# Reading the interface of a minibinder against an excisionase-family protein

The target was a bacterial DNA binding domain-containing protein of the excisionase family, possibly a single domain of it: MMENKESKVTVPVCEKYTLTIREAAAYFNIGMKKMRRLAEENTGRFAIFSGNRYLIIRTKFEEFLQNTSTL

The starting design was a 92-residue minibinder: GVDVDEVLREMEEDIKRNVEKYKKYARENPGEKLSDIVDKLADAMVDSAAEIVNYYFPGRSSDEALRNVMYIFAVFEKMLKKALKDFEEEMQ

The site combined strand residues I48, F49, S50, R53 and L55 of the target with its E15 to T18 loop and with T59 and K60 on a helix. The binder faced it with helix 2, helix 3 and the loop between them. Nothing here was measured; every structure and outcome is a prediction. Each mutant was made from, and compared with, the best design so far, called the template.

## 1. F to V at position 73

F73, on binder helix 3, rested against target I48 and L55. With valine, predicted affinity was far lower. No reliable pose emerged, but the short side chain probably could not reach across this hydrophobic patch.

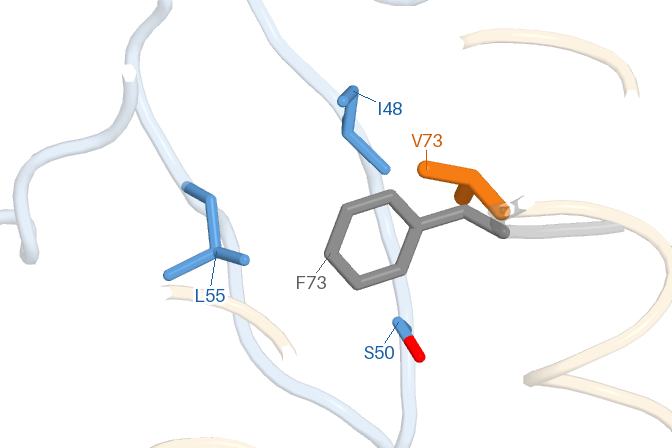
F to V at position 73, overlaid on the template's pose, with the old side chain gray, the new one orange and target I48, S50 and L55 blue. Here and below, any dashes link polar atoms that lie close in one sampled model; the description keeps to bonds found in a majority of the models.

## 2. G to D at position 59

In the binder's loop, G59 only grazed target E15 and R58. The mutant scored below the template. Aspartate leaned on E15 and formed a salt bridge with target R58, but binder R60 lost its packing against target Y17 and its backbone hydrogen bond to target T59. Glycine may have allowed a loop shape that aspartate disfavored.

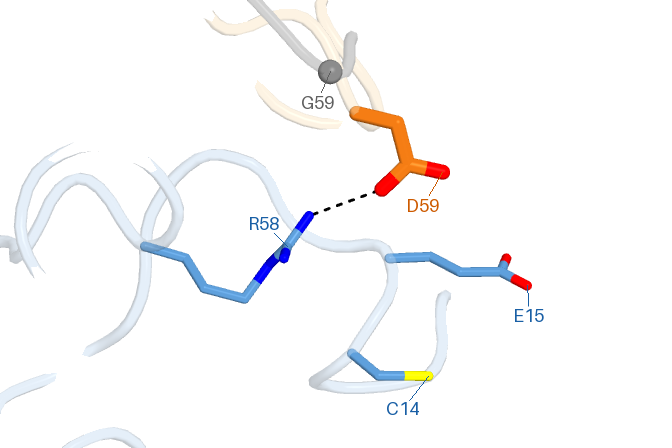
G to D at position 59, with target C14, E15 and R58.

## 3. N to L at position 54

N54, on binder helix 2, lay against target K16 and hydrogen bonded to the backbone of Y17 and T18 and to the T18 side chain. Leucine scored far below the template. The complex could not be modelled with confidence; a likely reason is that leucine, though similar in size, offered the target loop no side-chain hydrogen bonds.

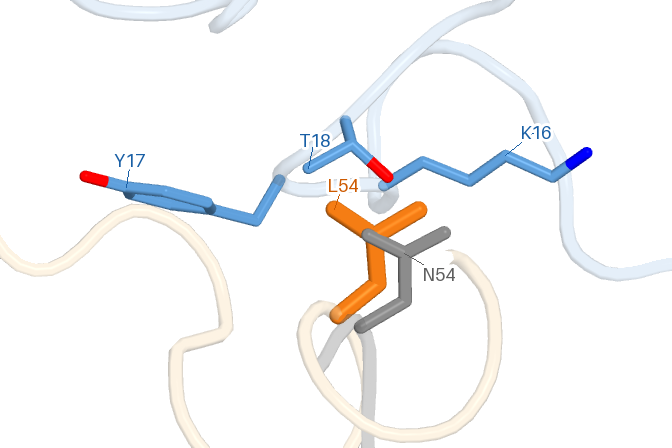
N to L at position 54, overlaid on the template's pose, with target K16, Y17 and T18.

## 4. E to K at position 88

E88, near the end of binder helix 3, had no consistent partner on the target. Reversing its charge left predicted affinity about the same, and the template stood. Lysine found no partner either, as suits a position away from the site, although binder N54 added packing against target T18.

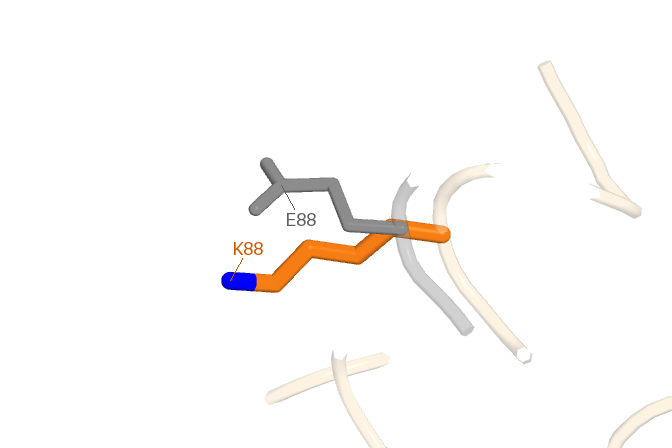
E to K at position 88, with no target residue close enough to draw.

## 5. P to R at position 58

The binder's loop residue P58 made only slight contact with target E15. Predicted affinity was higher with arginine, and this mutant became the template. The new side chain lay along target V11 and E15 and formed a salt bridge with the latter. Its reach and charge apparently outweighed the loss of binder R60's packing against target Y17 and backbone hydrogen bond to T59.

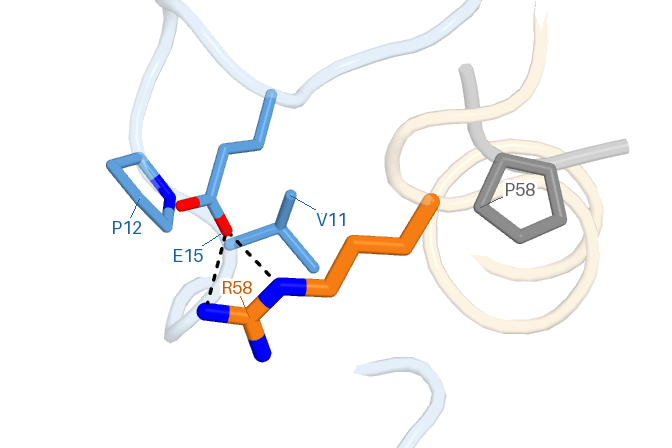
P to R at position 58, with target V11, P12 and E15.

## 6. Y to E at position 55

Y55, on binder helix 2, brushed target K5 and V11. The mutant scored about level with the template and was not kept. Glutamate just reached target S7 and V11, suggesting that neither side chain contributed much at this edge.

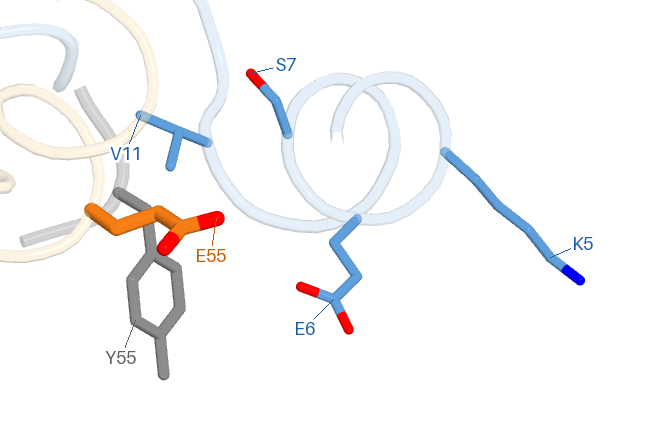
Y to E at position 55, with target K5, E6, S7 and V11.

## 7. F to V at position 57

F57, at the end of binder helix 2, sat against target Y17. Valine put the design far below the template. There was no dependable pose to inspect, but removing the ring plausibly left Y17 without an important packing partner.

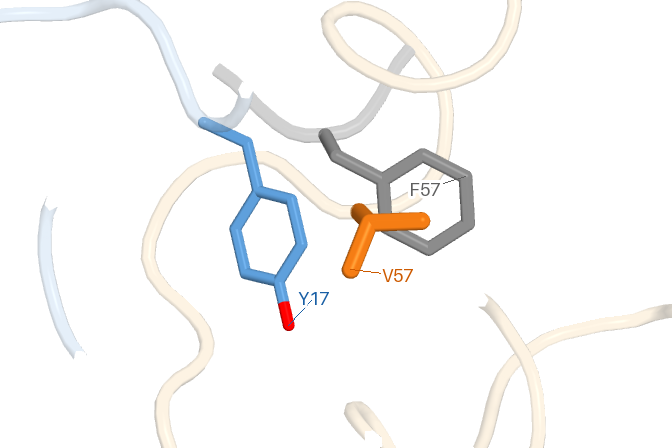
F to V at position 57, with target Y17.

## 8. L to F at position 80

L80, on binder helix 3, lightly touched target S50 and G51. Predicted affinity came out lower. Phenylalanine pressed against G51, as did binder V46, so lost contacts did not explain the result. The ring may have been too bulky beside this turn.

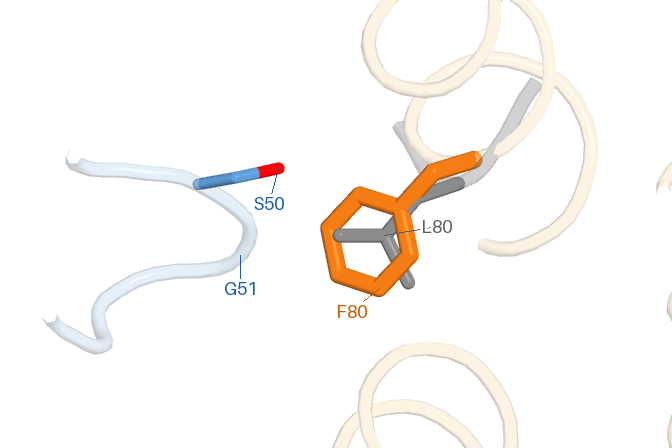
L to F at position 80, with target S50 and G51.

## 9. E to Y at position 77

From binder helix 3, E77 hydrogen bonded to target S50 and the backbone of G51. The tyrosine mutant scored far below the template. Its ring lay against G51 and both hydrogen bonds were gone, probably because its hydroxyl sat too far out to replace them.

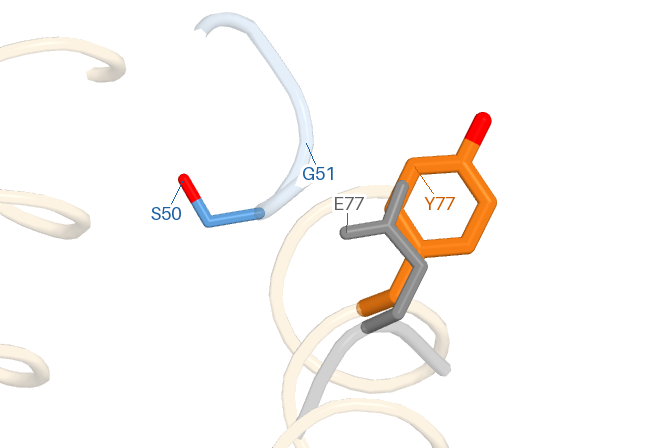
E to Y at position 77, with target S50 and G51.

## 10. F to I at position 76

F76, on binder helix 3, had only a glancing contact with target S50. Isoleucine gave a much lower predicted affinity. It made no lasting contact with the target, too small a difference to explain the drop. Perhaps the ring supported the binder's own helical packing.

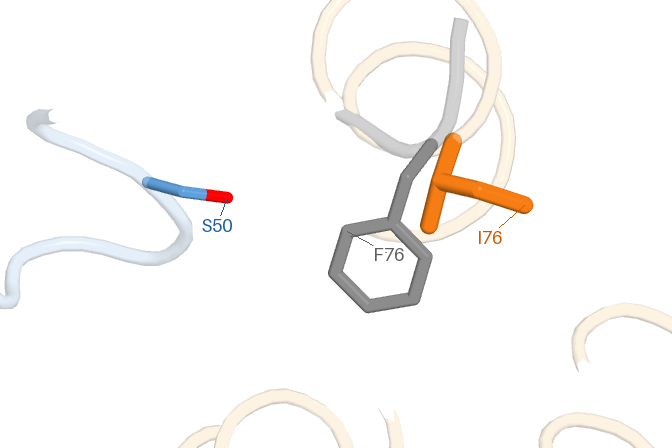
F to I at position 76, with target S50.

## 11. N to D at position 54

In the template, binder N54 packed against target K16 and T18, hydrogen bonding to the Y17 and T18 backbone and the T18 side chain. Predicted affinity was far lower with aspartate. It held on to K16 and the Y17 backbone but lost T18, and the binder also gave up contacts with target E15 and R53. An amide both donates and accepts hydrogen bonds, whereas a carboxylate only accepts and a leucine side chain does neither, which could explain both results at this position.

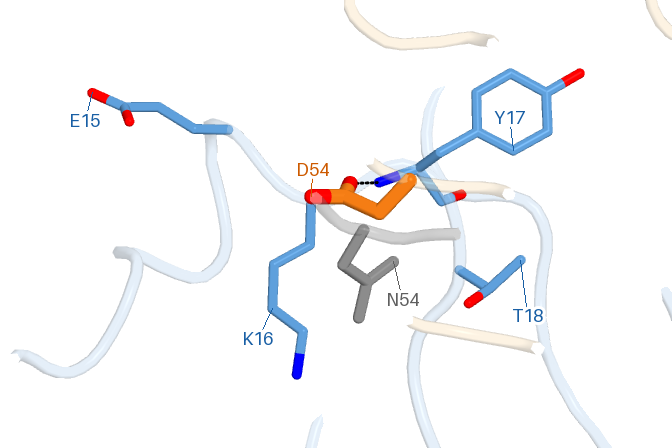
N to D at position 54, with target E15, K16, Y17 and T18.

## 12. E to N at position 77

Binder E77 was hydrogen bonded to target S50 and the G51 backbone. Asparagine scored above the template and was carried forward. It packed against S50 and hydrogen bonded to both S50 and the backbone of target F49, while binder A65 gained contact with target Y17. A short, neutral amide seemed to fit this strand better than either glutamate or tyrosine.

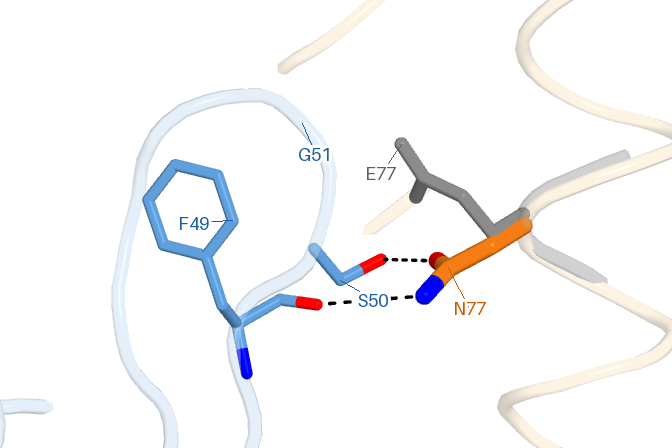
E to N at position 77, with target F49, S50 and G51.

## 13. F to M at position 76

Binder F76 still only skimmed target S50. With methionine the design scored below the template. The faint S50 contact remained, and binder A65 lost its packing against target Y17. The penalty was milder than isoleucine's on the earlier template, perhaps because a flexible, unbranched chain filled the ring's space more easily.

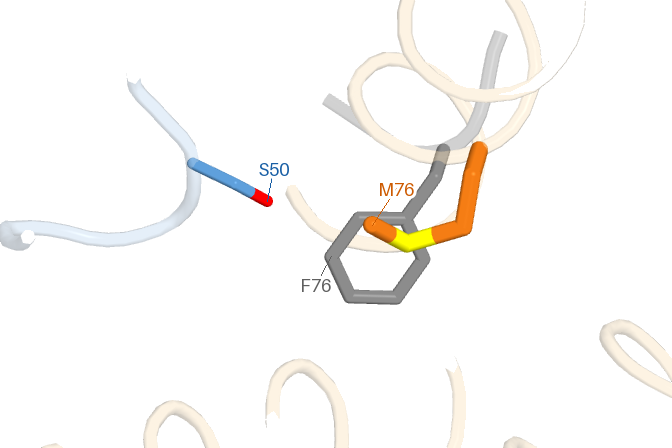
F to M at position 76, with target S50.

## 14. L to Y at position 66

L66, on binder helix 3, leaned on target K60, and its backbone hydrogen bonded to target Y17. Tyrosine gave a higher predicted affinity and joined the template. It preserved both interactions, added packing against target R45 and I57, and hydrogen bonded to the backbone of G44 and R45, although binder A65 lost contact with Y17. The gain likely came from a ring that covered more surface and delivered a hydroxyl to a loop beyond leucine's reach.

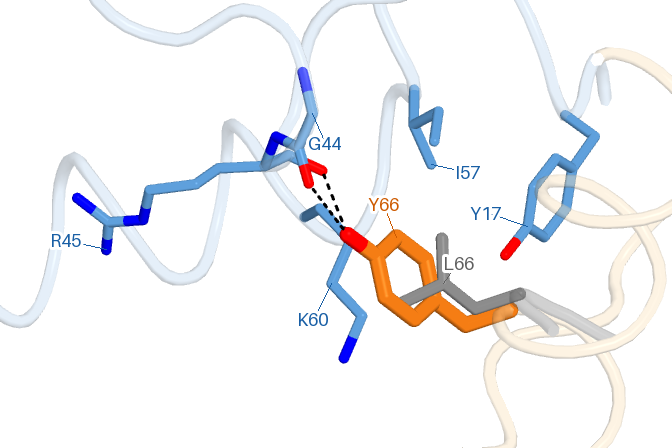
L to Y at position 66, with target Y17, G44, R45, I57 and K60.

## 15. F to W at position 57

The ring of binder F57 lay against target Y17. Predicted affinity was essentially unchanged with tryptophan, so phenylalanine stayed. The indole also met Y17, and binder A65 regained its contact there. Taken with the valine mutant, this suggested that an aromatic ring mattered but a larger one added nothing.

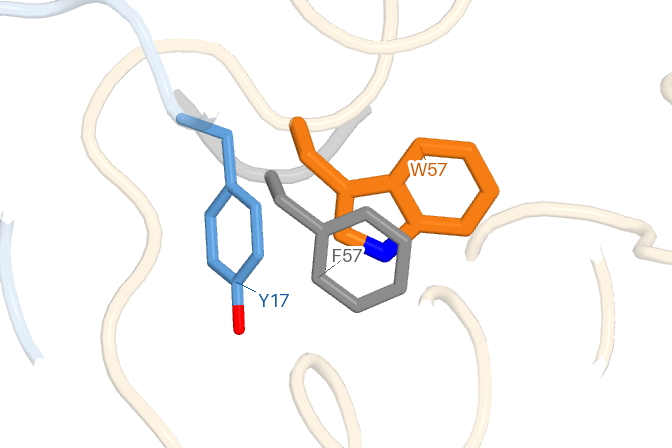
F to W at position 57, with target Y17.

## 16. R to A at position 60

By now R60, in the binder's loop, made only marginal contact with target Y17 and T59. The mutant scored on a par with the template, which was retained. Alanine tucked against Y17, and the long charged side chain appeared dispensable.

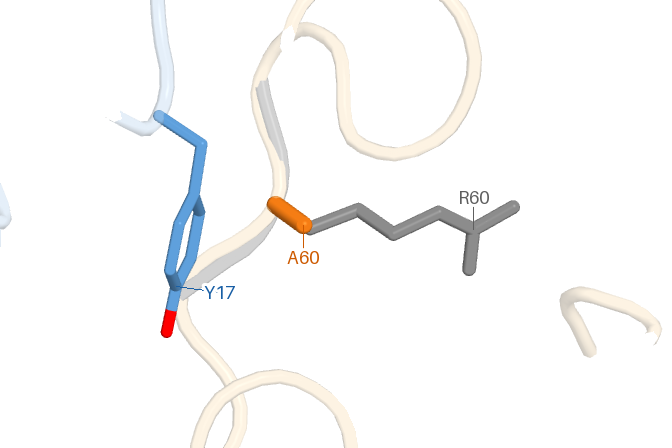
R to A at position 60, with target Y17.

## 17. E to R at position 51

E51, on binder helix 2, had no persistent contact with the target. Arginine made little difference to predicted affinity and was not adopted. It did not engage the target either, so the sign of the charge here probably mattered little.

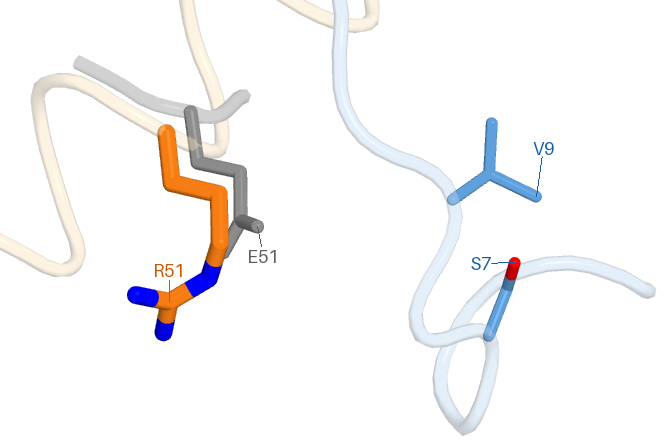
E to R at position 51, with target S7 and V9.

## 18. E to Q at position 51

This edit neutralized the same unpartnered binder glutamate. The mutant scored about the same as the template, which stayed in place. Glutamine formed no regular contact, and a new salt bridge between binder E10 and target K8 brought no evident benefit. Position 51 seemed to tolerate acidic, basic and neutral polar side chains alike.

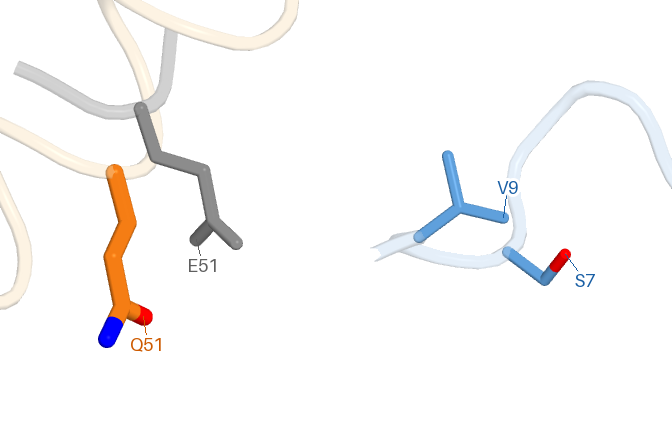
E to Q at position 51, with target S7 and V9.

## The best design and what the target wants

The best design combined P to R at position 58, L to Y at position 66 and E to N at position 77: GVDVDEVLREMEEDIKRNVEKYKKYARENPGEKLSDIVDKLADAMVDSAAEIVNYYFRGRSSDEAYRNVMYIFAVFNKMLKKALKDFEEEMQ

It scored far above the starting design, and its interface was predicted with confidence.

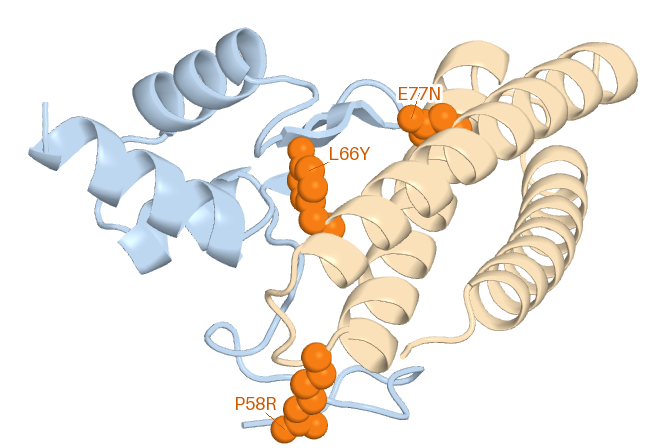
The final complex, with the target pale blue, the binder pale orange and the side chains that differ from the start as orange spheres.

The predictions favored aromatic rings at three binder positions: phenylalanine at 73 over target I48 and L55, phenylalanine or tryptophan at 57 against target Y17, and tyrosine at 66 reaching the backbone of target G44 and R45. They also favored asparagines that hydrogen bond to the target's backbone, at 54 for Y17 and T18 and at 77 for F49, along with arginine at 58 to pair with target E15. Salt bridges from binder D47 and D63 to target R53 and K60, respectively, were present in both the starting and final designs but went untested.

The computed ranking argued against valine at 57 or 73, leucine or aspartate at 54, tyrosine at 77 and phenylalanine at 80. It favored keeping binder G59 and F76, which may shape the binder despite scarcely meeting the target. Positions 51, 55, 60 and 88 tolerated the edits tried, making them the likeliest places to adjust charge at little cost in predicted affinity.